The site on this target, a flavodoxin-like domain-containing protein from Desulfurococcaceae, posed a problem of mixed chemistry. Aromatic and aliphatic side chains lay close to acidic and basic ones, so a binder had to cover nonpolar surface without stranding charges away from water. The starting design was an 80-residue minibinder with two helices. All structures and outcomes here were computed by a structure prediction model, and none was tested experimentally.

Target sequence: MNICIVYYSKTGKTHRVVEYIKKRLEERGTKVKIFFVAPTKEYFNKFLHLNPRILYEVLAKKTIEITNIVIDQNTCSMLIIATPVWWGSASPPIYTFIEKYSGRYGNPVYCIATADLEIDYASKLKRELDEKRYNVIDCISIVNLDRDMDKLNRFIESIINRFTS

Starting binder sequence: SLEEEIEELEAEIAELKAQLDEYYMELAELSKRGDPEASRRMFEIFDEMDPIKEEMAAKLKEIFKLEDKLEEEEEEEEEQ

Co-folded model of the target and the binder:
């Protein structure tokens, strides 16, 4: 029985949040599996806002070719989806993952949206996942680990309580 | 020219981006409140932003087509 974390990170911000969550869950005796989802052709430009291909993919809600990962309800008793927010939406690798498993994963789901602005992207992402028939328990919005540590710790404790009950 | 058409589309995209930026500023203010009315307005804004994003995507797709035409013209000139 594992908690599975599926994420993408370009600049490392989302990665640091995921590593913190993994560490805290493992300290409490939880088995955690990490699935890094990336486009098969990684985005070259350091400045994402200067890459019109990324902008188009996000705005048009395009699915892309991503690294091959497989999850199932027997291996993953819970799923945490973590994504940077680009132009108000999940990054294309994570959007593609969400489309792939729409209606095909029935266990509890938690989500994390990382962004530069403190906007309630969590509520938007939850609505989107609900519409795609995920069993979403809770979503949070994170600007960065240091600033949002208390919020993140409460989120983790909620996950642990549900997993152990 | 194809270059002039691309520049015009880029200017239109910048104008649409400015409209989205105004929405992002309002979303940030609403996110500070946390009450049900703020939440309802935020979802209205998310929905109002969708057609703007769609228009930007269409203009980007047109730019990609024009860039393909430019490449074709350059290849034809080199073959002469």
């Amino acid at each position: 029985m594992n908690i599975c974390i599926v994420y993408y990170s370009k600049t490392g911000k989302t990665h640091r949040v995921v590593e913190y969550i993994k560490k805290r869950l493992e300290e409490r005796g939880t088995k955690v599996k990490i699935f890094f989802v990336a486009p098969t052709k990684e985005y070259f430009n350091k400045f994402l806002h200067l890459n019109p291909r990324i902008l188009y993919e996000v705005l048009a809600k395009k699915t892309i070719e991503i690294t091959n990962i497989v999850i199932d309800q027997n291996t993953c008793s819970m799923l945490i989806i973590a994504t940077p927010v680009w132009w108000g939406s999940a990054s294309p690798p994570i959007y593609t993952f969400i489309e792939k498993y729409s209606g095909r994963y029935g266990n509890p789901v938690y989500c994390i949206a990382t962004a530069d602005l403190e906007i309630d992207y969590a509520s938007k992402l939850k609505r989107e996942l609900d519409e795609k028939r995920y069993n979403v328990i809770d979503c949070i919005s994170i600007v960065n680990l240091d600033r949002d540590m208390d919020k993140l710790n409460r989120f983790i404790e909620s996950i642990i309580n549900r997993f152990t009950s | 020219s194809l270059e002039e058409e691309i520049e015009e589309l880029e200017a239109e995209i910048a104008e649409l981006k400015a409209q989205l930026d105004e929405y992002y500023m309002e979303l940030a203010e609403l996110s500070k409140r946390g009450d049900p009315e703020a939440s309802r307005r935020m979802f209205e804004i998310f929905d109002e932003m969708d057609p703007i994003k769609e228009e930007m995507a269409a203009k980007l797709k047109e730019i990609f087509k024009l860039e393909d035409k430019l490449e074709e013209e350059e290849e034809e000139e080199e073959e002469q």

## Mutant 1

What p.Met42Arg produced was essentially unaltered predicted binding. On the binder's second helix, Met42 had rested against target Asp120, and arginine kept that contact while adding a salt bridge. The charge pair may have repaid little more than the cost of shedding water and ordering a flexible side chain. The starting design remained the running best.

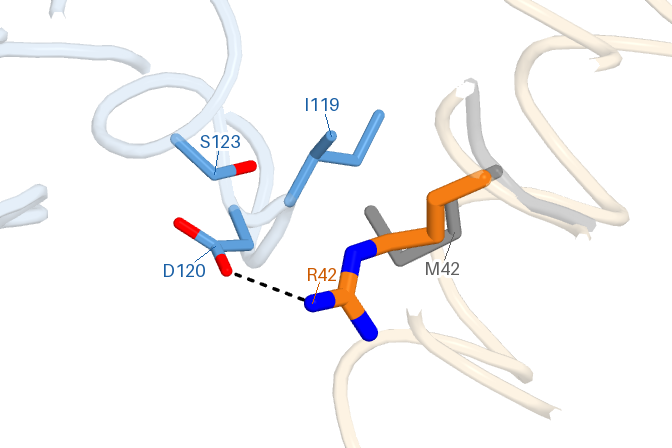
The p.Met42Arg swap, with the old side chain gray, the new one orange, and target Ile119, Asp120 and Ser123 blue. Each close-up shows one of several predicted models, with close polar atoms joined by dashes; the description keeps to bonds found in a majority of the models.

## Mutant 2

Variant p.Leu27Phe + p.Lys53Tyr showed a large loss in predicted affinity and was dropped. Leu27, on the binder's first helix, had touched target Ile119. Lys53, on the second, had met target Leu59 and hydrogen-bonded to the Trp87 backbone. The mutant could not be placed reliably; either crowding by the new rings or loss of that bond might have been responsible.

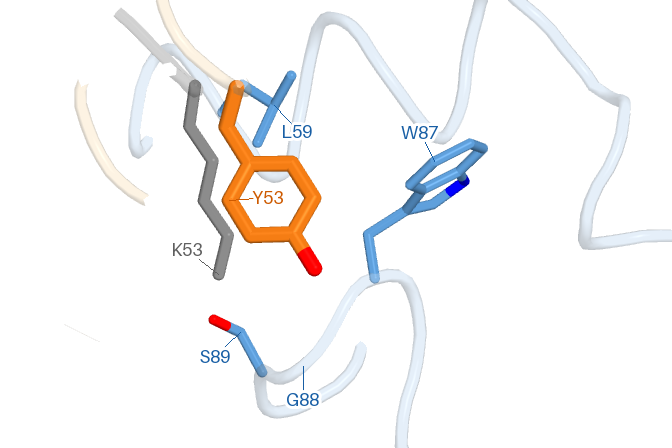
The p.Lys53Tyr swap beside target Leu59, Trp87, Gly88 and Ser89.

## Mutant 3

Our calculations indicated that p.Lys17Met + p.Phe43Thr strongly disfavored complex formation. Binder Lys17, on the first helix, had lain against target Trp87, while Phe43, on the second, had covered target Ser123, Lys124 and Arg127. No dependable binding geometry emerged. Each swap could have removed a pairing between a cation and an aromatic ring, but their effects were not separable. Neither was kept.

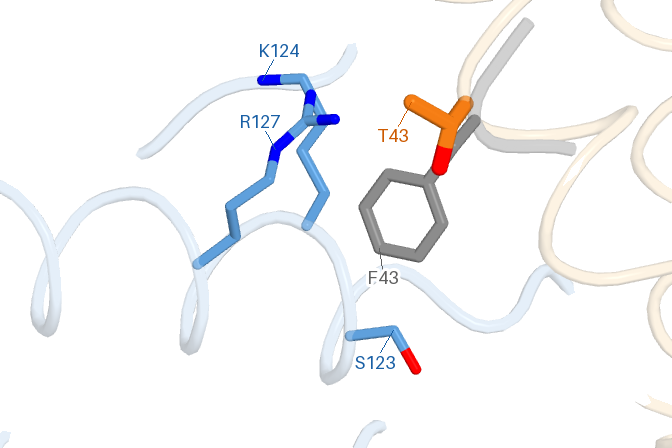
The p.Phe43Thr swap beside target Ser123, Lys124 and Arg127.

## Mutant 4

As a variant of the running best, p.Glu10Tyr was predicted to be a stronger binder. Glu10, early in the binder's first helix, had no stable partner, and tyrosine only grazed target Pro52. An aromatic ring suits proline's nonpolar surface, although so faint a contact hardly explained the gain. This mutant became the running best.

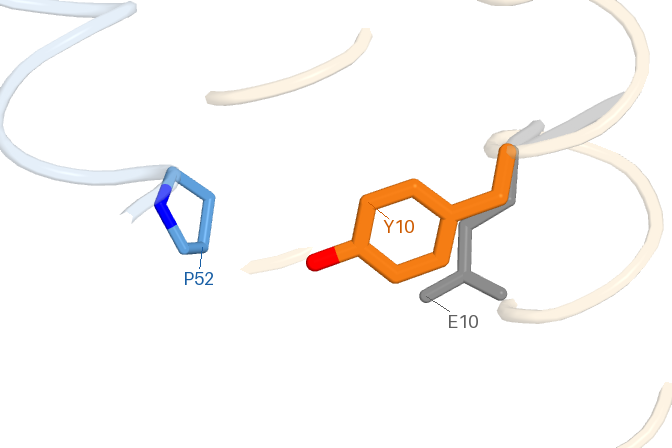
The p.Glu10Tyr swap near target Pro52.

## Mutant 5

What p.Leu20Met + p.Asp47Glu produced was weaker predicted binding, and the pair was set aside. On the binder's first helix, methionine preserved Leu20's contact with target Trp87. On the second, glutamate lost the salt bridge that Asp47 had made with target Arg127. The charge was unchanged, suggesting that side-chain length mattered, though the methionine may also have contributed.

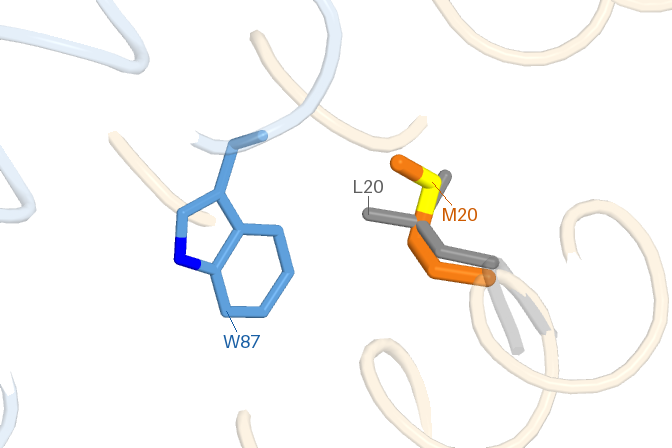
The p.Leu20Met swap beside target Trp87.

## Mutant 6

Variant p.Tyr10Trp + p.Ala28Ile + p.Lys61Pro showed no appreciable change in computed affinity. Glancing contacts became fuller ones: binder Trp10 with target Pro52, binder Ile28 with target Ile119, and binder Pro61 with target Tyr56. However, binder Tyr24 lost its hydrogen bond to the target's Trp87 backbone, and proline may have strained the second helix. Gains and costs possibly cancelled, and the running best stood.

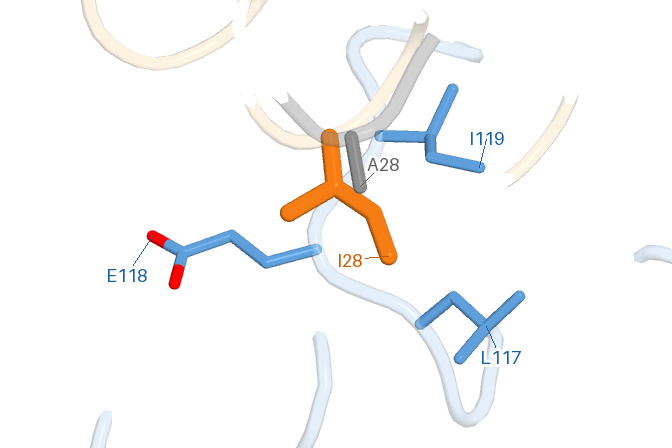
The p.Ala28Ile swap beside target Leu117, Glu118 and Ile119.

## Mutant 7

Our calculations indicated that p.Leu27Phe alone strongly disfavored complex formation. With leucine, this binder position had fitted against target Ile119; with phenylalanine, the complex could not be modelled confidently. The ring probably needed more room than the target loop allowed. This discarded swap could have accounted for mutant 2, leaving the effect of tyrosine at binder position 53 unknown.

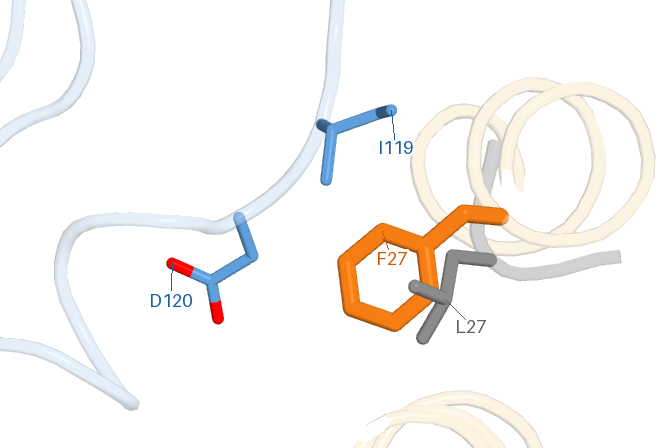
The p.Leu27Phe swap beside target Ile119 and Asp120.

## Mutant 8

Relative to the running best, p.Ser1Gly + p.Ala28Met + p.Ser31Thr was a stronger binder in the model. On the binder's first helix, Ala28 had only skimmed target Glu118 and Ile119, whereas methionine settled against Leu117 and Ile119. Binder Thr31 retained serine's contact with target Ile119 and its hydrogen bond to the Asp120 backbone, and added packing against Glu118 and Asp120.

Binder Tyr24 exchanged its hydrogen bond to target Trp87 for contacts with Leu117 and Ile119, while position 1 stayed unengaged. Fuller coverage of the loop's nonpolar side chains seemed the likeliest explanation, though no swap was isolated. All three were carried forward.

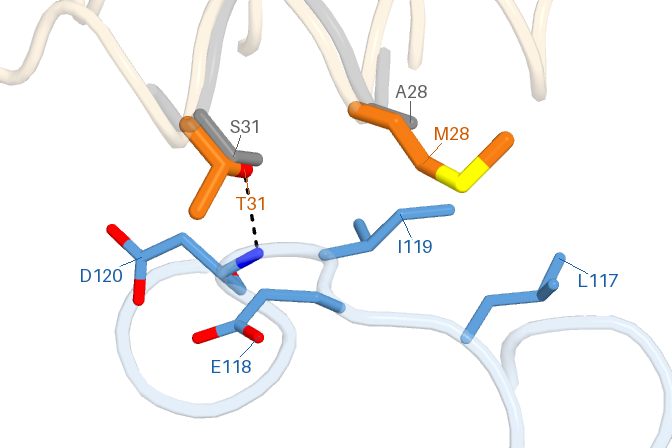
The p.Ala28Met and p.Ser31Thr swaps beside target Leu117, Glu118, Ile119 and Asp120.

## Mutant 9

What p.Ala57Val + p.Glu72Ile produced was weaker modelled binding. Both swaps lay on the binder's second helix. Valine met target Tyr56, Leu59 and Ala60, as alanine had, and position 72 had no lasting contact in either form. Binder Phe64 lost touch with target Arg53, perhaps because the helix shifted, but the cause could not be assigned to one swap. Both were dropped.

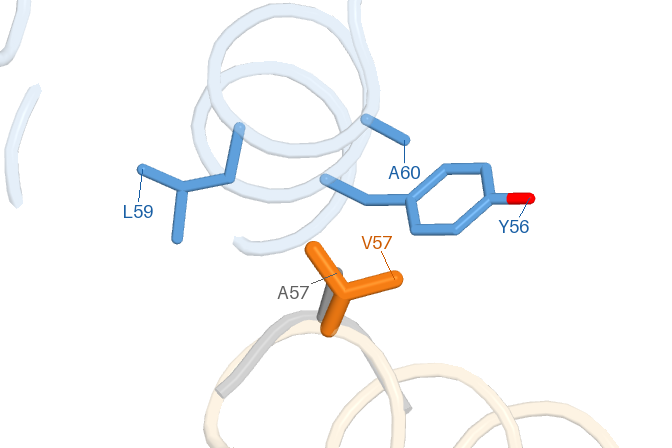
The p.Ala57Val swap beside target Tyr56, Leu59 and Ala60.

## Mutant 10

Variant p.Leu27Phe + p.Phe46Ile showed a large loss in predicted affinity and was not retained. Binder Leu27 had contacted target Ile119, and binder Phe46, on the second helix, target Lys124. The mutant's placement was uncertain, as in every design carrying Phe27. That swap had been damaging alone, so little could be learned about isoleucine at position 46.

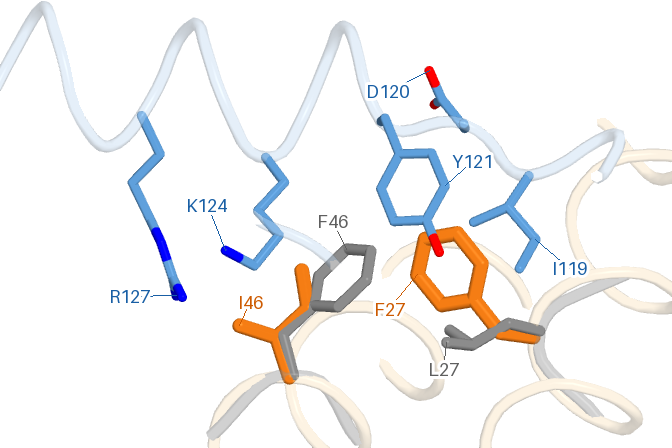
The p.Leu27Phe and p.Phe46Ile swaps, overlaid on the earlier design's pose, with target Ile119, Asp120, Tyr121, Lys124 and Arg127.

## Mutant 11

Our calculations indicated that p.Gln80Asn was roughly neutral toward complex formation. The swap shortened an amide side chain at the binder's C-terminus, where neither residue engaged the target consistently. The running best was unchanged.

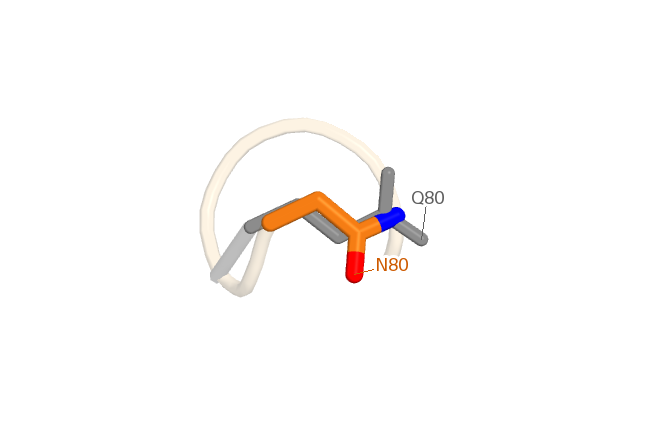
The p.Gln80Asn swap, with no target residue close enough to draw.

## Mutant 12

As a variant of the running best, p.Phe43Asp + p.Pro51Val + p.Ala57Val was predicted to bind about equally well, and it was not adopted. On the binder's second helix, Asp43 replaced the ring's broad packing with a hydrogen bond to target Ser123. Val57 kept alanine's partners, and position 51 remained off the interface.

Elsewhere, binder Tyr10 packed against target Pro52, binder Phe46 reached target Tyr121, and binder Asp50 formed a salt bridge with target Lys124, which no longer sat near the like charge of binder Lys53. Removing proline may have let the helix adjust, offsetting the lost aromatic contacts.

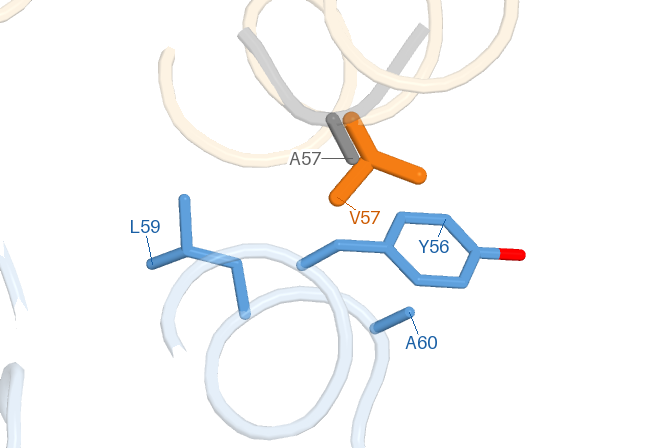
The p.Ala57Val swap with target Tyr56, Leu59 and Ala60.

## Mutant 13

What p.Tyr24Asp + p.Lys32Arg produced was tighter predicted binding. On the binder's first helix, Asp24 lay against target Leu117 and Ile119, just as tyrosine had, and neither residue at position 32 held a steady contact. The contacts did not explain the gain, particularly as aspartate is an unlikely partner for aliphatic side chains. Both swaps entered the running best.

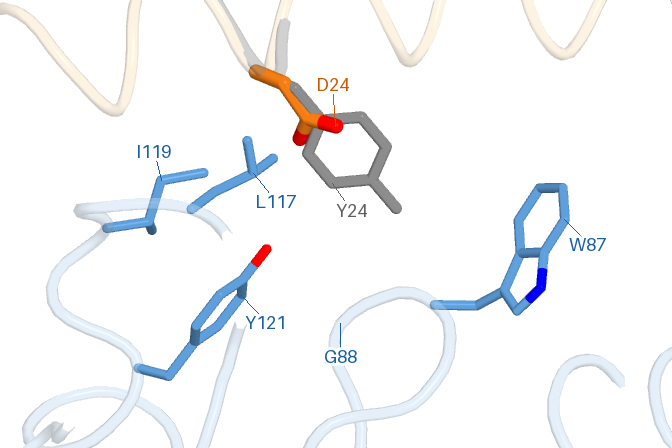
The p.Tyr24Asp swap among target Trp87, Gly88, Leu117, Ile119 and Tyr121.

## Mutant 14

Variant p.Met28Phe + p.Phe43Leu + p.Phe46Leu showed a large loss in computed affinity and was discarded. Binder Phe28 lost methionine's hold on target Leu117 and Ile119. Of the earlier partners at their positions, binder Leu43 kept only target Ser123, and Leu46 only target Lys124. Binder Asp24 also parted from target Leu117. A new salt bridge between binder Asp50 and target Lys124 apparently could not make up for thinner packing on both binder helices.

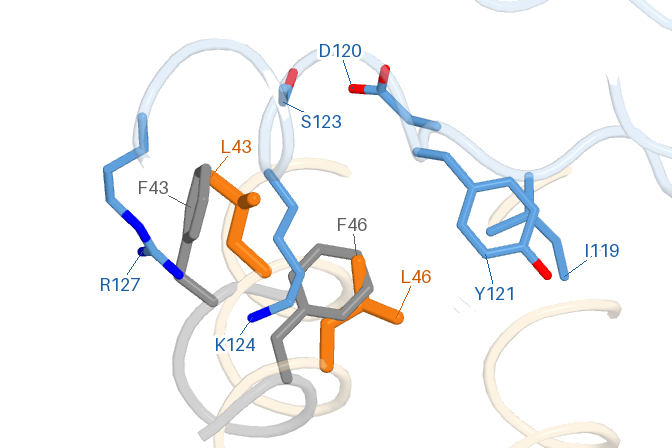
The p.Phe43Leu and p.Phe46Leu swaps near target Ile119, Ser123, Lys124 and Arg127.

## Mutant 15

Our calculations indicated that p.Phe43Ser + p.Leu60Val disfavored complex formation. On the binder's second helix, Ser43 traded aromatic packing for a hydrogen bond to target Arg127, which lost its salt bridge with binder Asp47. Val60 kept leucine's contacts with target Leu55 and Tyr56 and added Pro52.

Binder Leu20 regained target Trp87, binder Phe46 exchanged target Ile119 for Tyr121, and binder Ala57 left target Tyr56. The broken salt bridge echoed mutant 5 but was only one possible cause. The running best stood.

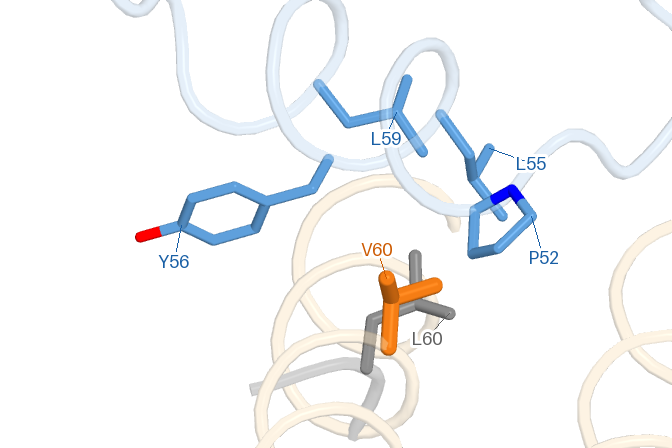
The p.Leu60Val swap beside target Pro52, Leu55, Tyr56 and Leu59.

## Mutant 16

Applied to the newer running best, p.Gln80Asn gave a binder predicted to be about equally effective. The terminal residue again had no stable partner on the target before or after the swap, and glutamine was retained.

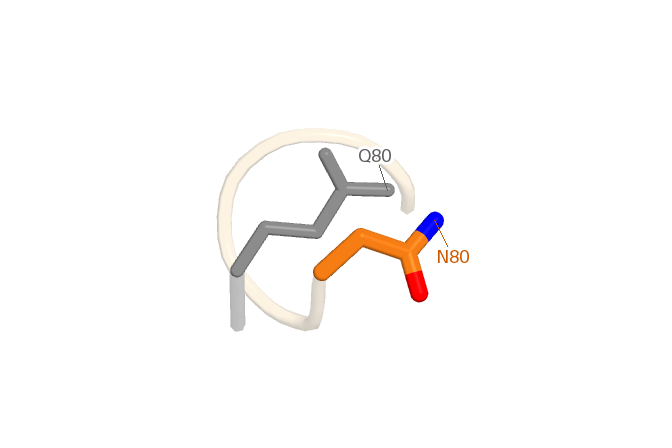
The p.Gln80Asn swap, with no target residue within drawing distance.

## The resulting design

The best design overall was mutant 13, predicted to bind far better than the start. It carried p.Ser1Gly + p.Glu10Tyr + p.Tyr24Asp + p.Ala28Met + p.Ser31Thr + p.Lys32Arg, and its interface was modelled with confidence.

Final binder sequence: GLEEEIEELYAEIAELKAQLDEYDMELMELTRRGDPEASRRMFEIFDEMDPIKEEMAAKLKEIFKLEDKLEEEEEEEEEQ

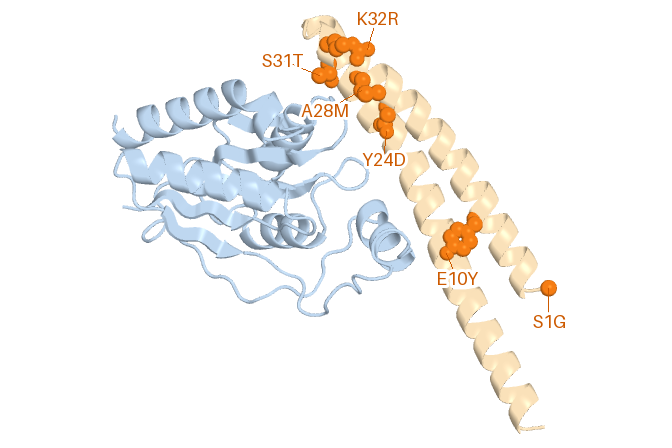
The whole final complex, with the target pale blue, the binder pale orange, and side chains that differ from the start as orange spheres.

On the binder's first helix, the predictions favored close coverage of the target loop from Leu117 to Asp120: leucine at 27, flexible methionine at 28, and threonine at 31 for both packing and a backbone hydrogen bond. They also favored tyrosine over glutamate at 10 and, for unclear reasons, Asp24 together with Arg32. Binder Lys17 and Lys53 engaged target Trp87 by packing and hydrogen bonding, respectively.

On the second helix, the favored design set Phe43 and Phe46 against the surface around target Lys124 and paired the short acid Asp47 with target Arg127, although Phe43 was replaceable in one combination. Nonpolar binder residues Met56, Ala57, Leu60 and Phe64 covered the target helix from Pro52 to Ala60.

The clearest thing to avoid was phenylalanine at binder position 27. The predictions also went against combinations that broke the Asp47 salt bridge or thinned the packing at 28, 43 and 46 together. Extra salt bridges did not reliably help, and the predictions favored side chains sized to fit the target's nonpolar patches with the Asp47 charge pair left intact.